How can a small protein cover a sheet of mostly nonpolar side chains while also accommodating the polar and charged groups among them? That is the problem posed by this site on the cupin type-1 domain of ARB_04859, a probable oxalate decarboxylase from Arthroderma benhamiae.

Target sequence: FHISNAPEIQVPGGGGTIQVVDSKNFPVSKTIACAVVRLKPGGMRELHWHPTAEEWLYFHSGNARATVYIGGGLARTFDFTAGDAGVFPDNSGHYIENTSETEELIYLELYKADRVADVSLSQWLALTPSDIAAAAINVPIEVIE

The starting design is an 86-residue minibinder that meets the site with six strands: GRRRVRVIELDYDYDEDDGSYSYLYLYVYEDDDGNTLVVVDYYEYDGGDEEYTFIYFLFTPDDIYIYLIIYDSDGDVYSLFRRFRR

Co-folded model of the target and the binder:
């Protein structure tokens, strides 16, 4: 195989970038997927979850805060700094924010899966019929559309 | 310059029912020039086939490099290289 570009995905709102290596751009990678995430100062990886795999994390640089939502109305909030590692259980909603006002946050994501697959709040709302989405967050349907 | 080495066991998983087995380790090497090498050491055996994957993330002051190597159960080797500007 040859050198290829990993796709660069923009974090919604322009807060950073995600570079993914999985079976979509490297077909022989069937057992592990990875990503490099970079968040600008104050940037955030919006609330999302991974239905297919646990997420292992390694924080290369910067400062982060994450909240992980584990069913039954339970949540845990953690702070991370350079050199820290973590894990988010599969199907647990979470966000990650860069808590530094000046430094970029760079961290790695690892998944025991062939693809990085996630479901985000914005994607969930966009895929939900507009009347249901509007009712769920109590706004006029014109706001959703 | 000096080097700092850390070993982090992220996961180890063994299934007694079918003998499948995997591990996920990180090796983190740092030097005094601002370079960090993170090596992902991943192995999986599913009861019939095995696969080794190594991912090298090299962080330099200017760039991020990814080099991924897979050794499959047939003995074939596959690799991917990627460079990102920081």
């Amino acid at each position: 195989f040859h050198i290829s570009n990993a796709p660069e995905i923009q974090v919604p709102g322009g807060g950073g970038t995600i570079q993914v290596v999985d079976s979509k751009n490297f077909p022989v990678s069937k057992t592990i997927a990875c990503a490099v995430v970079r968040l600008k100062p104050g940037g955030m990886r919006e609330l999302h979850w991974h239905p297919t795999a646990e997420e292992w994390l390694y924080f290369h640089s910067g400062n982060a805060r994450a909240t992980v939502y584990i069913g039954g109305g339970l949540a845990r909030t953690f702070d991370f700094t350079a050199g820290d590692a973590g894990v988010f259980p599969d199907n647990s909603g979470h966000y990650i924010e860069n808590t530094s006002e000046t430094e970029e946050l760079i961290y790695l994501e690892l998944y025991k899966a062939d693809r990085v697959a996630d479901v985000s709040l914005s994607q969930w709302l966009a895929l939900t019929p507009s009347d249901i989405a509007a009712a769920a967050i109590n706004v006029p349907i014109e706001v959703i559309e | 310059g000096r080097r700092r080495v850390r070993v982090i066991e992220l996961d180890y998983d063994y299934d007694e029912d079918d003998g499948s087995y995997s591990y996920l380790y990180l090796y983190v090497y740092e030097d005094d020039d601002g370079n960090t090498l993170v090596v992902v050491d991943y192995y999986e055996y599913d009861g019939g086939d095995e696969e080794y994957t190594f991912i090298y993330f090299l962080f330099t002051p200017d760039d991020i490099y990814i080099y991924l190597i897979i050794y499959d159960s047939d003995g074939d080797v596959y690799s991917l290289f990627r460079r990102f500007r920081r």

All structures here are computed, and changes in binding are judged from those predictions, not from experiments. Each variant is made from the running best, and its replacement is kept only if it comes out ahead.

What follows from L to K at position 24, where the binder's leucine on strand 2 rests against target W56 and L110?

Result: Predicted affinity falls. Lysine only grazes W56, and binder D13 and S22 lose their bonds to target K112. A charged group probably suits this nonpolar patch poorly.

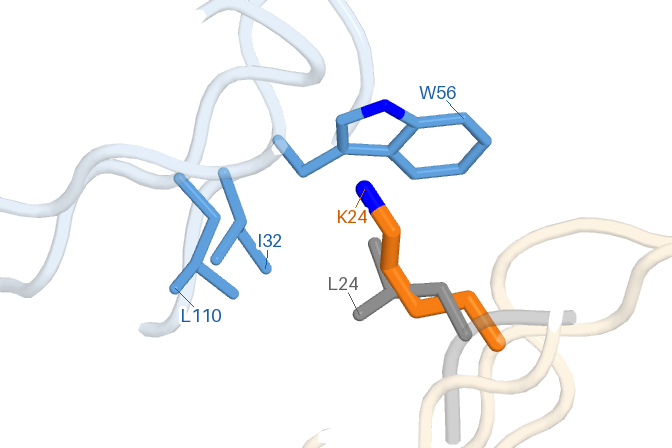
L to K at position 24 is shown with the old side chain gray, the new one orange, and target I32, W56 and L110 blue. Dashes in these pictures mark polar contacts in a single prediction; some don't hold up in repeat predictions, and the text doesn't count them.

Binder S22, also on strand 2, hydrogen-bonds to target K112. What does S to D at position 22 do?

Result: Predicted binding is about the same. Aspartate forms a salt bridge with K112, apparently an even trade for the hydrogen bond.

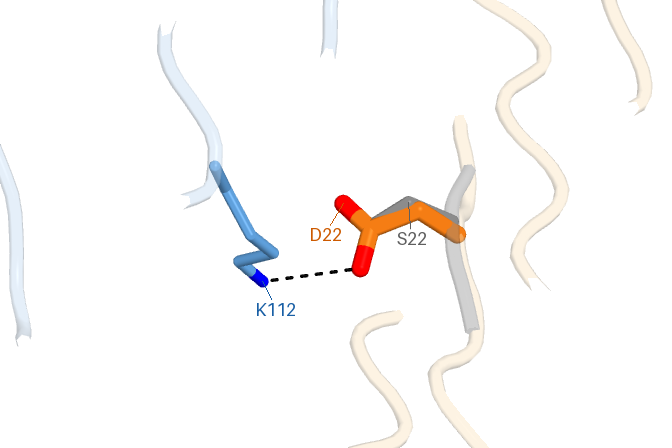
S to D at position 22 appears beside target K112.

How does L to F at position 10 fare, given that this strand 1 leucine lies against target W56?

Result: The variant draws level in the prediction. Phenylalanine keeps W56 and also reaches target A85 and L110, so there seems to be room for a ring but little reward for it.

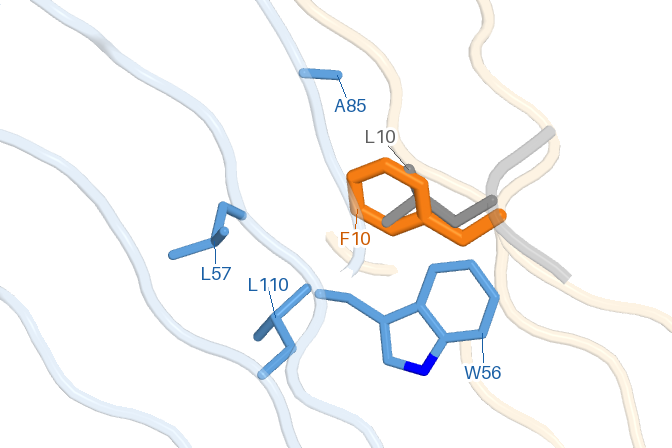
L to F at position 10 is drawn with target W56, L57, A85 and L110.

On strand 3, binder V38 touches target Y58 and L108. What comes of V to M at position 38?

Result: The replacement is predicted to diminish binding. Methionine meets target Y58 and H60, while both it and binder F59 lose L108. The compact valine probably lets this cluster fit together more closely.

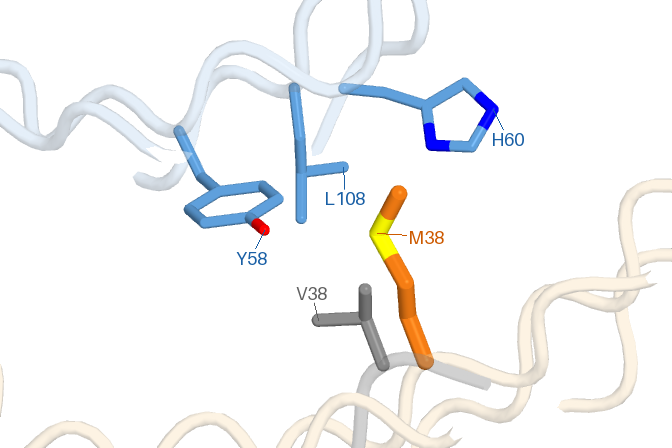
Target Y58, H60 and L108 accompany V to M at position 38.

What about F to L at position 59, on strand 4, where the ring contacts target H60 and L108?

Result: Predicted affinity holds steady. Leucine keeps H60 and gives up L108, while binder I64 and I66 pick up target V36, which may compensate.

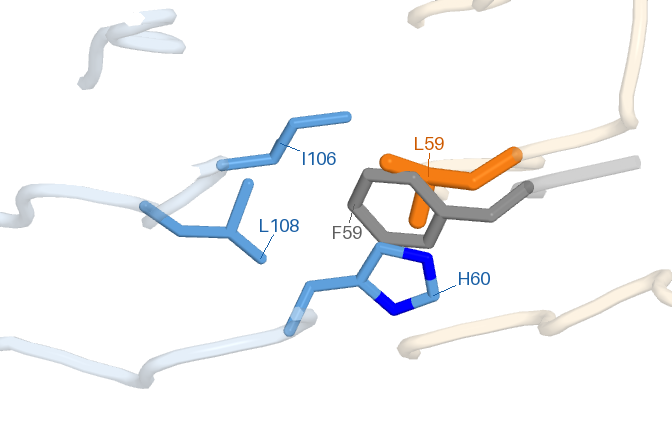
F to L at position 59 is shown with target H60, I106 and L108.

Binder S79, on strand 6, only brushes target F1, H2 and F26. Does S to D at position 79 matter?

Result: The prediction hardly moves. Aspartate skims F1 and F26, suggesting that a small polar residue here contributes little, charged or not.

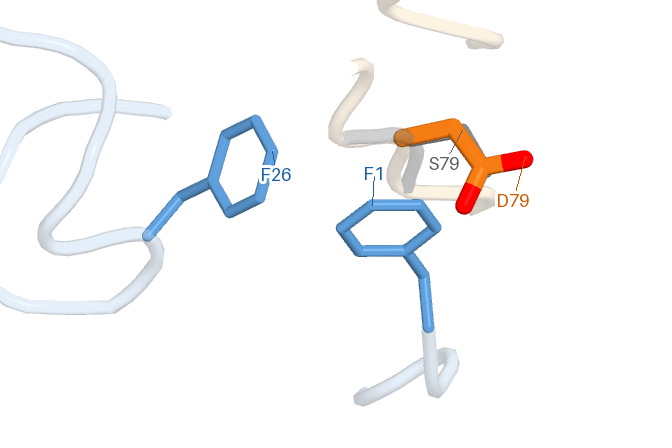
S to D at position 79 appears with target F1 and F26.

What happens with R to H at position 6, where the strand 1 arginine hydrogen-bonds to the backbone of target G83?

Result: Modelled binding is essentially unchanged. Histidine finds no lasting contact with the target, so that hydrogen bond seems dispensable.

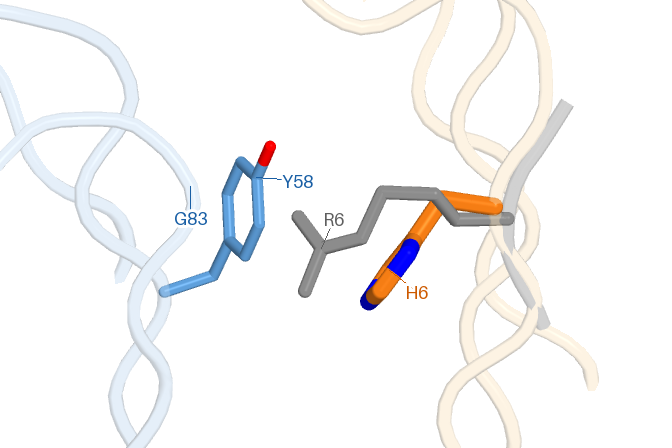
R to H at position 6 is drawn with target Y58 and G83.

How does S to Q at position 22 compare with the serine and its hydrogen bond to target K112?

Result: The two are about even in the prediction. Glutamine bonds to K112 and lies against it, while binder D13 loses its salt bridge to that lysine. Several polar partners for K112 appear to serve equally well.

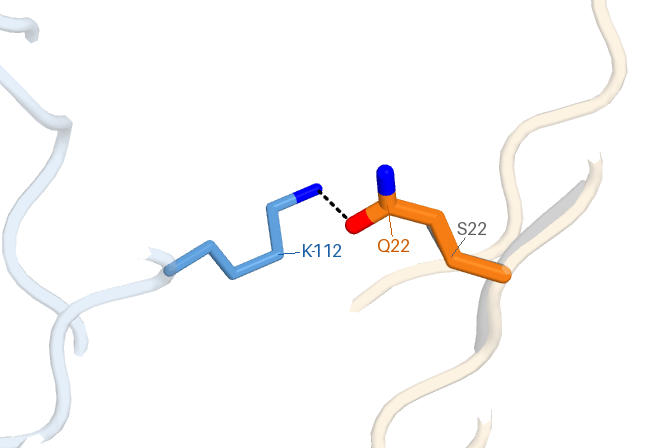
Target K112 is shown beside S to Q at position 22.

What is the effect of S to F at position 79, where serine has only glancing contact with target F1, H2 and F26?

Result: This variant comes out behind in the prediction. Phenylalanine touches the same residues just as faintly, so the contacts do not explain the loss.

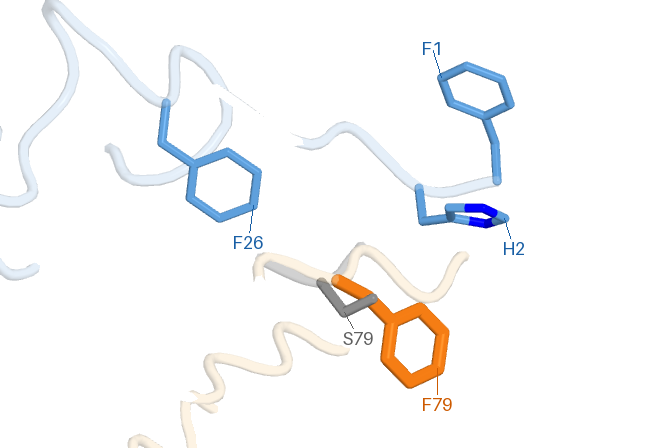
S to F at position 79 appears with target F1, H2 and F26.

Binder Y42, on strand 3, hydrogen-bonds to the backbone of target T31 and leans on T31, I32 and K112. What does Y to T at position 42 bring?

Result: Predicted affinity stays much as it was. Threonine retains only I32 and the binder's D13 salt bridge disappears, though binder F57 gains target L110. The tyrosine may matter less than its many contacts suggest.

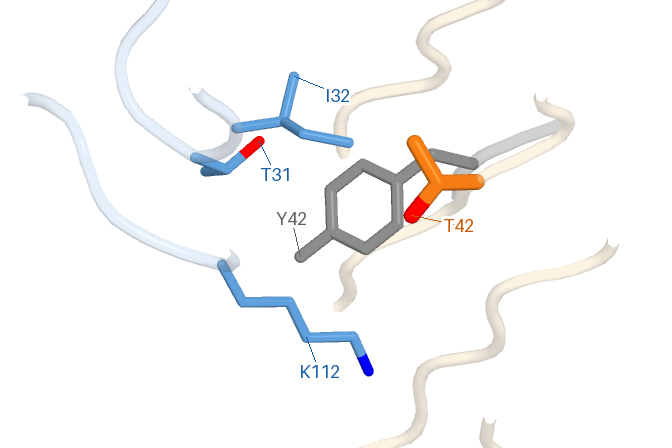
Y to T at position 42 is drawn with target T31, I32 and K112.

F to Y at position 59 adds a hydroxyl to the ring that meets target H60 and L108. How does it fare?

Result: Binding is predicted to diminish. Tyrosine touches H60 and target I106, and neither it nor binder V38 holds L108. Since leucine here also leaves L108 without penalty, the cost may lie in accommodating the hydroxyl or in disturbing V38.

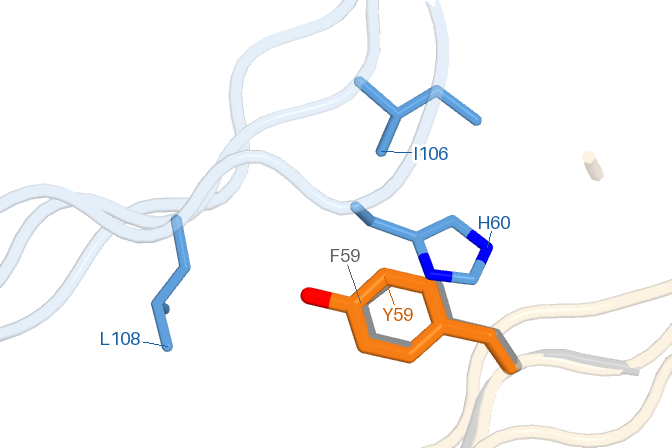
Target H60, I106 and L108 accompany F to Y at position 59.

On strand 4, binder F57 covers target C34, V36 and L108. What follows from F to M at position 57?

Result: Predicted affinity falls. Methionine keeps C34 and L108 but misses V36, and binder V38 and F59 both lose L108. The broad, rigid ring probably supports the surrounding packing better than a flexible chain does.

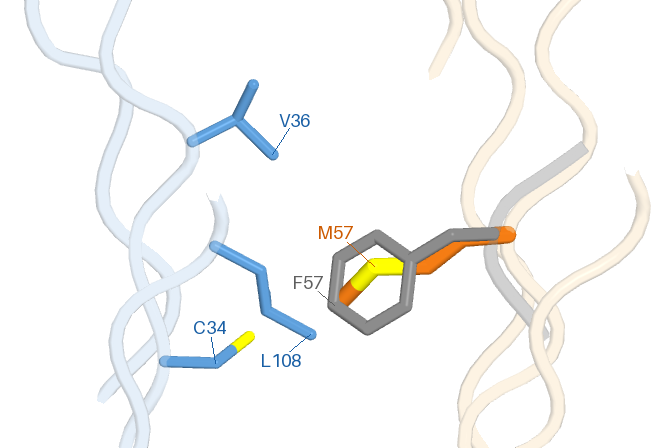
F to M at position 57 is shown with target C34, V36 and L108.

What does L to M at position 68 do, where the strand 5 leucine sits against F26 in a target loop?

Result: The variant comes out ahead in the prediction and replaces the starting design as the running best. Methionine still touches F26, while binder I66 gains target V36, binder F81 gains target F1, and binder R82 hydrogen-bonds to target S4. An unbranched side chain may let the neighbouring strands settle closer to the target.

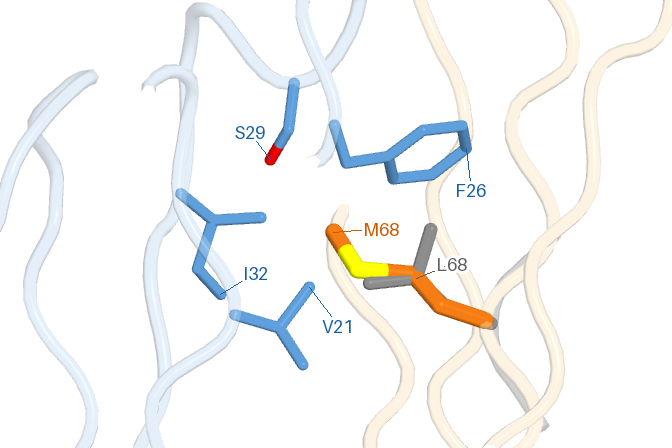
L to M at position 68 appears with target V21, F26, S29 and I32.

Binder R82, on strand 6, now bonds to target S4 and lies along S4, N5 and A6. What comes of R to L at position 82?

Result: Predicted binding matches that of the running best. Leucine touches only A6, which suggests that the S4 hydrogen bond adds little.

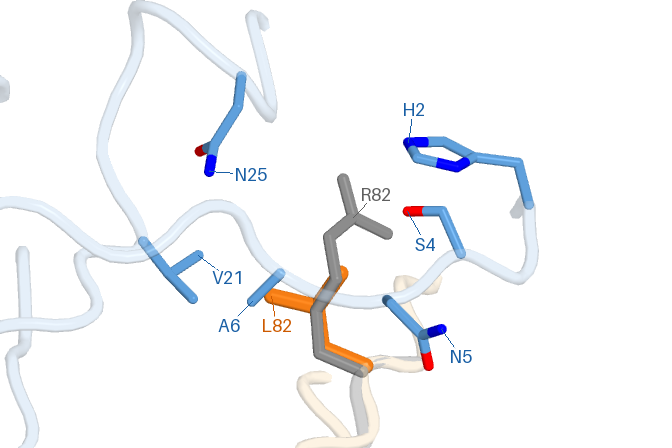
R to L at position 82 is drawn with target residues including S4, N5 and A6.

How about I to W at position 55, where the strand 4 isoleucine contacts target C34?

Result: Predicted affinity falls sharply. Tryptophan reaches target V21 and I32 as well as C34, but binder I66 loses target V36 and binder F81 loses target F1 and I3. The bulky ring probably props apart the surfaces around it.

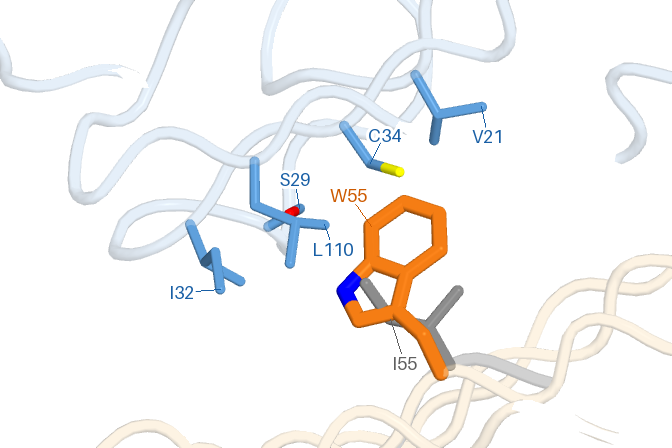
Target V21, S29, I32, C34 and L110 are shown with I to W at position 55.

Binder I64, on strand 5, lightly touches target V36, R38 and I106. What happens with I to R at position 64?

Result: The variant comes out far behind in the prediction. Arginine has no stable target partner, the binder shifts on the site, and binder M68 loses target F26. A positive charge near target R38 and nonpolar side chains is a plausible cause.

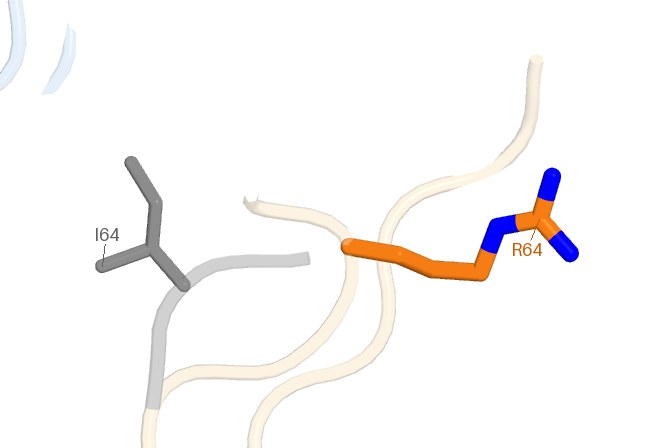
I to R at position 64 is shown with the old binder laid onto the new pose and no target residue near enough to draw.

What is the effect of T to E at position 36, where the strand 3 threonine rests against target H60?

Result: The replacement is predicted to boost binding, and this variant becomes the running best. Glutamate lies against target Y58 and H60 and hydrogen-bonds to both. Binder R86 also bonds to H60 and binder I64 gains target I106, while binder R82 loses its bond to target S4. The longer side chain probably brings its carboxylate within reach of the polar groups on both rings.

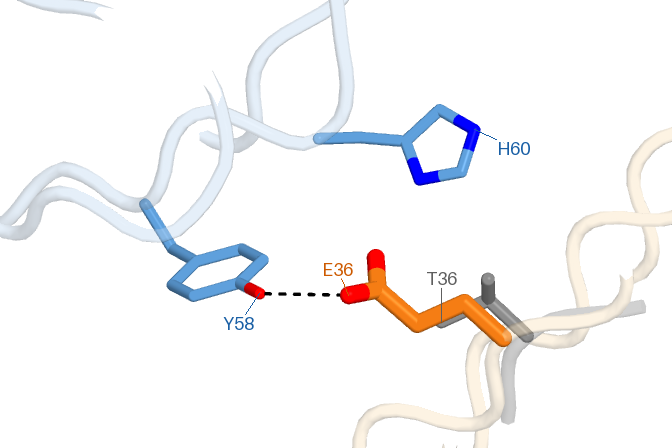
T to E at position 36 appears with target Y58 and H60.

The best design overall carries L to M at position 68 and T to E at position 36. It comes out far ahead of the start in the prediction, and its interface is modelled with confidence.

Final sequence: GRRRVRVIELDYDYDEDDGSYSYLYLYVYEDDDGNELVVVDYYEYDGGDEEYTFIYFLFTPDDIYIYMIIYDSDGDVYSLFRRFRR

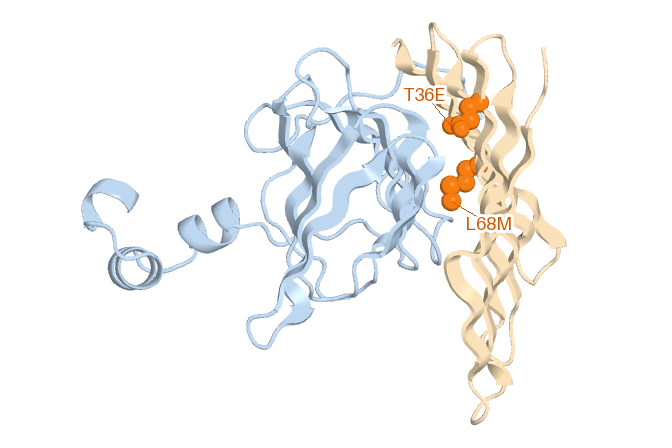
The final complex is shown with the target pale blue, the binder pale orange, and the side chains that differ from the start as orange spheres.

What, then, does this target want from a binder? The predictions favor a closely fitted nonpolar core: binder L24 against target W56, compact V38 against target Y58 and L108, medium-sized I55 against target C34, and aromatic F57 across target C34, V36, L108 and L110. Around that core, they favor methionine at binder position 68 beside target F26, and glutamate at position 36 to hydrogen-bond with target Y58 and H60.

They leave more freedom elsewhere in the binder. Leucine or phenylalanine serves at positions 10 and 59, and serine, aspartate or glutamine at 22, while the hydrogen bonds of R6, Y42 and R82 each appear dispensable. They disfavor positive charge at 24 or 64, tryptophan at 55, methionine at 38 or 57, tyrosine at 59 and phenylalanine at 79. Extra contacts from one side chain do not ensure higher predicted affinity, especially when its neighbours lose theirs.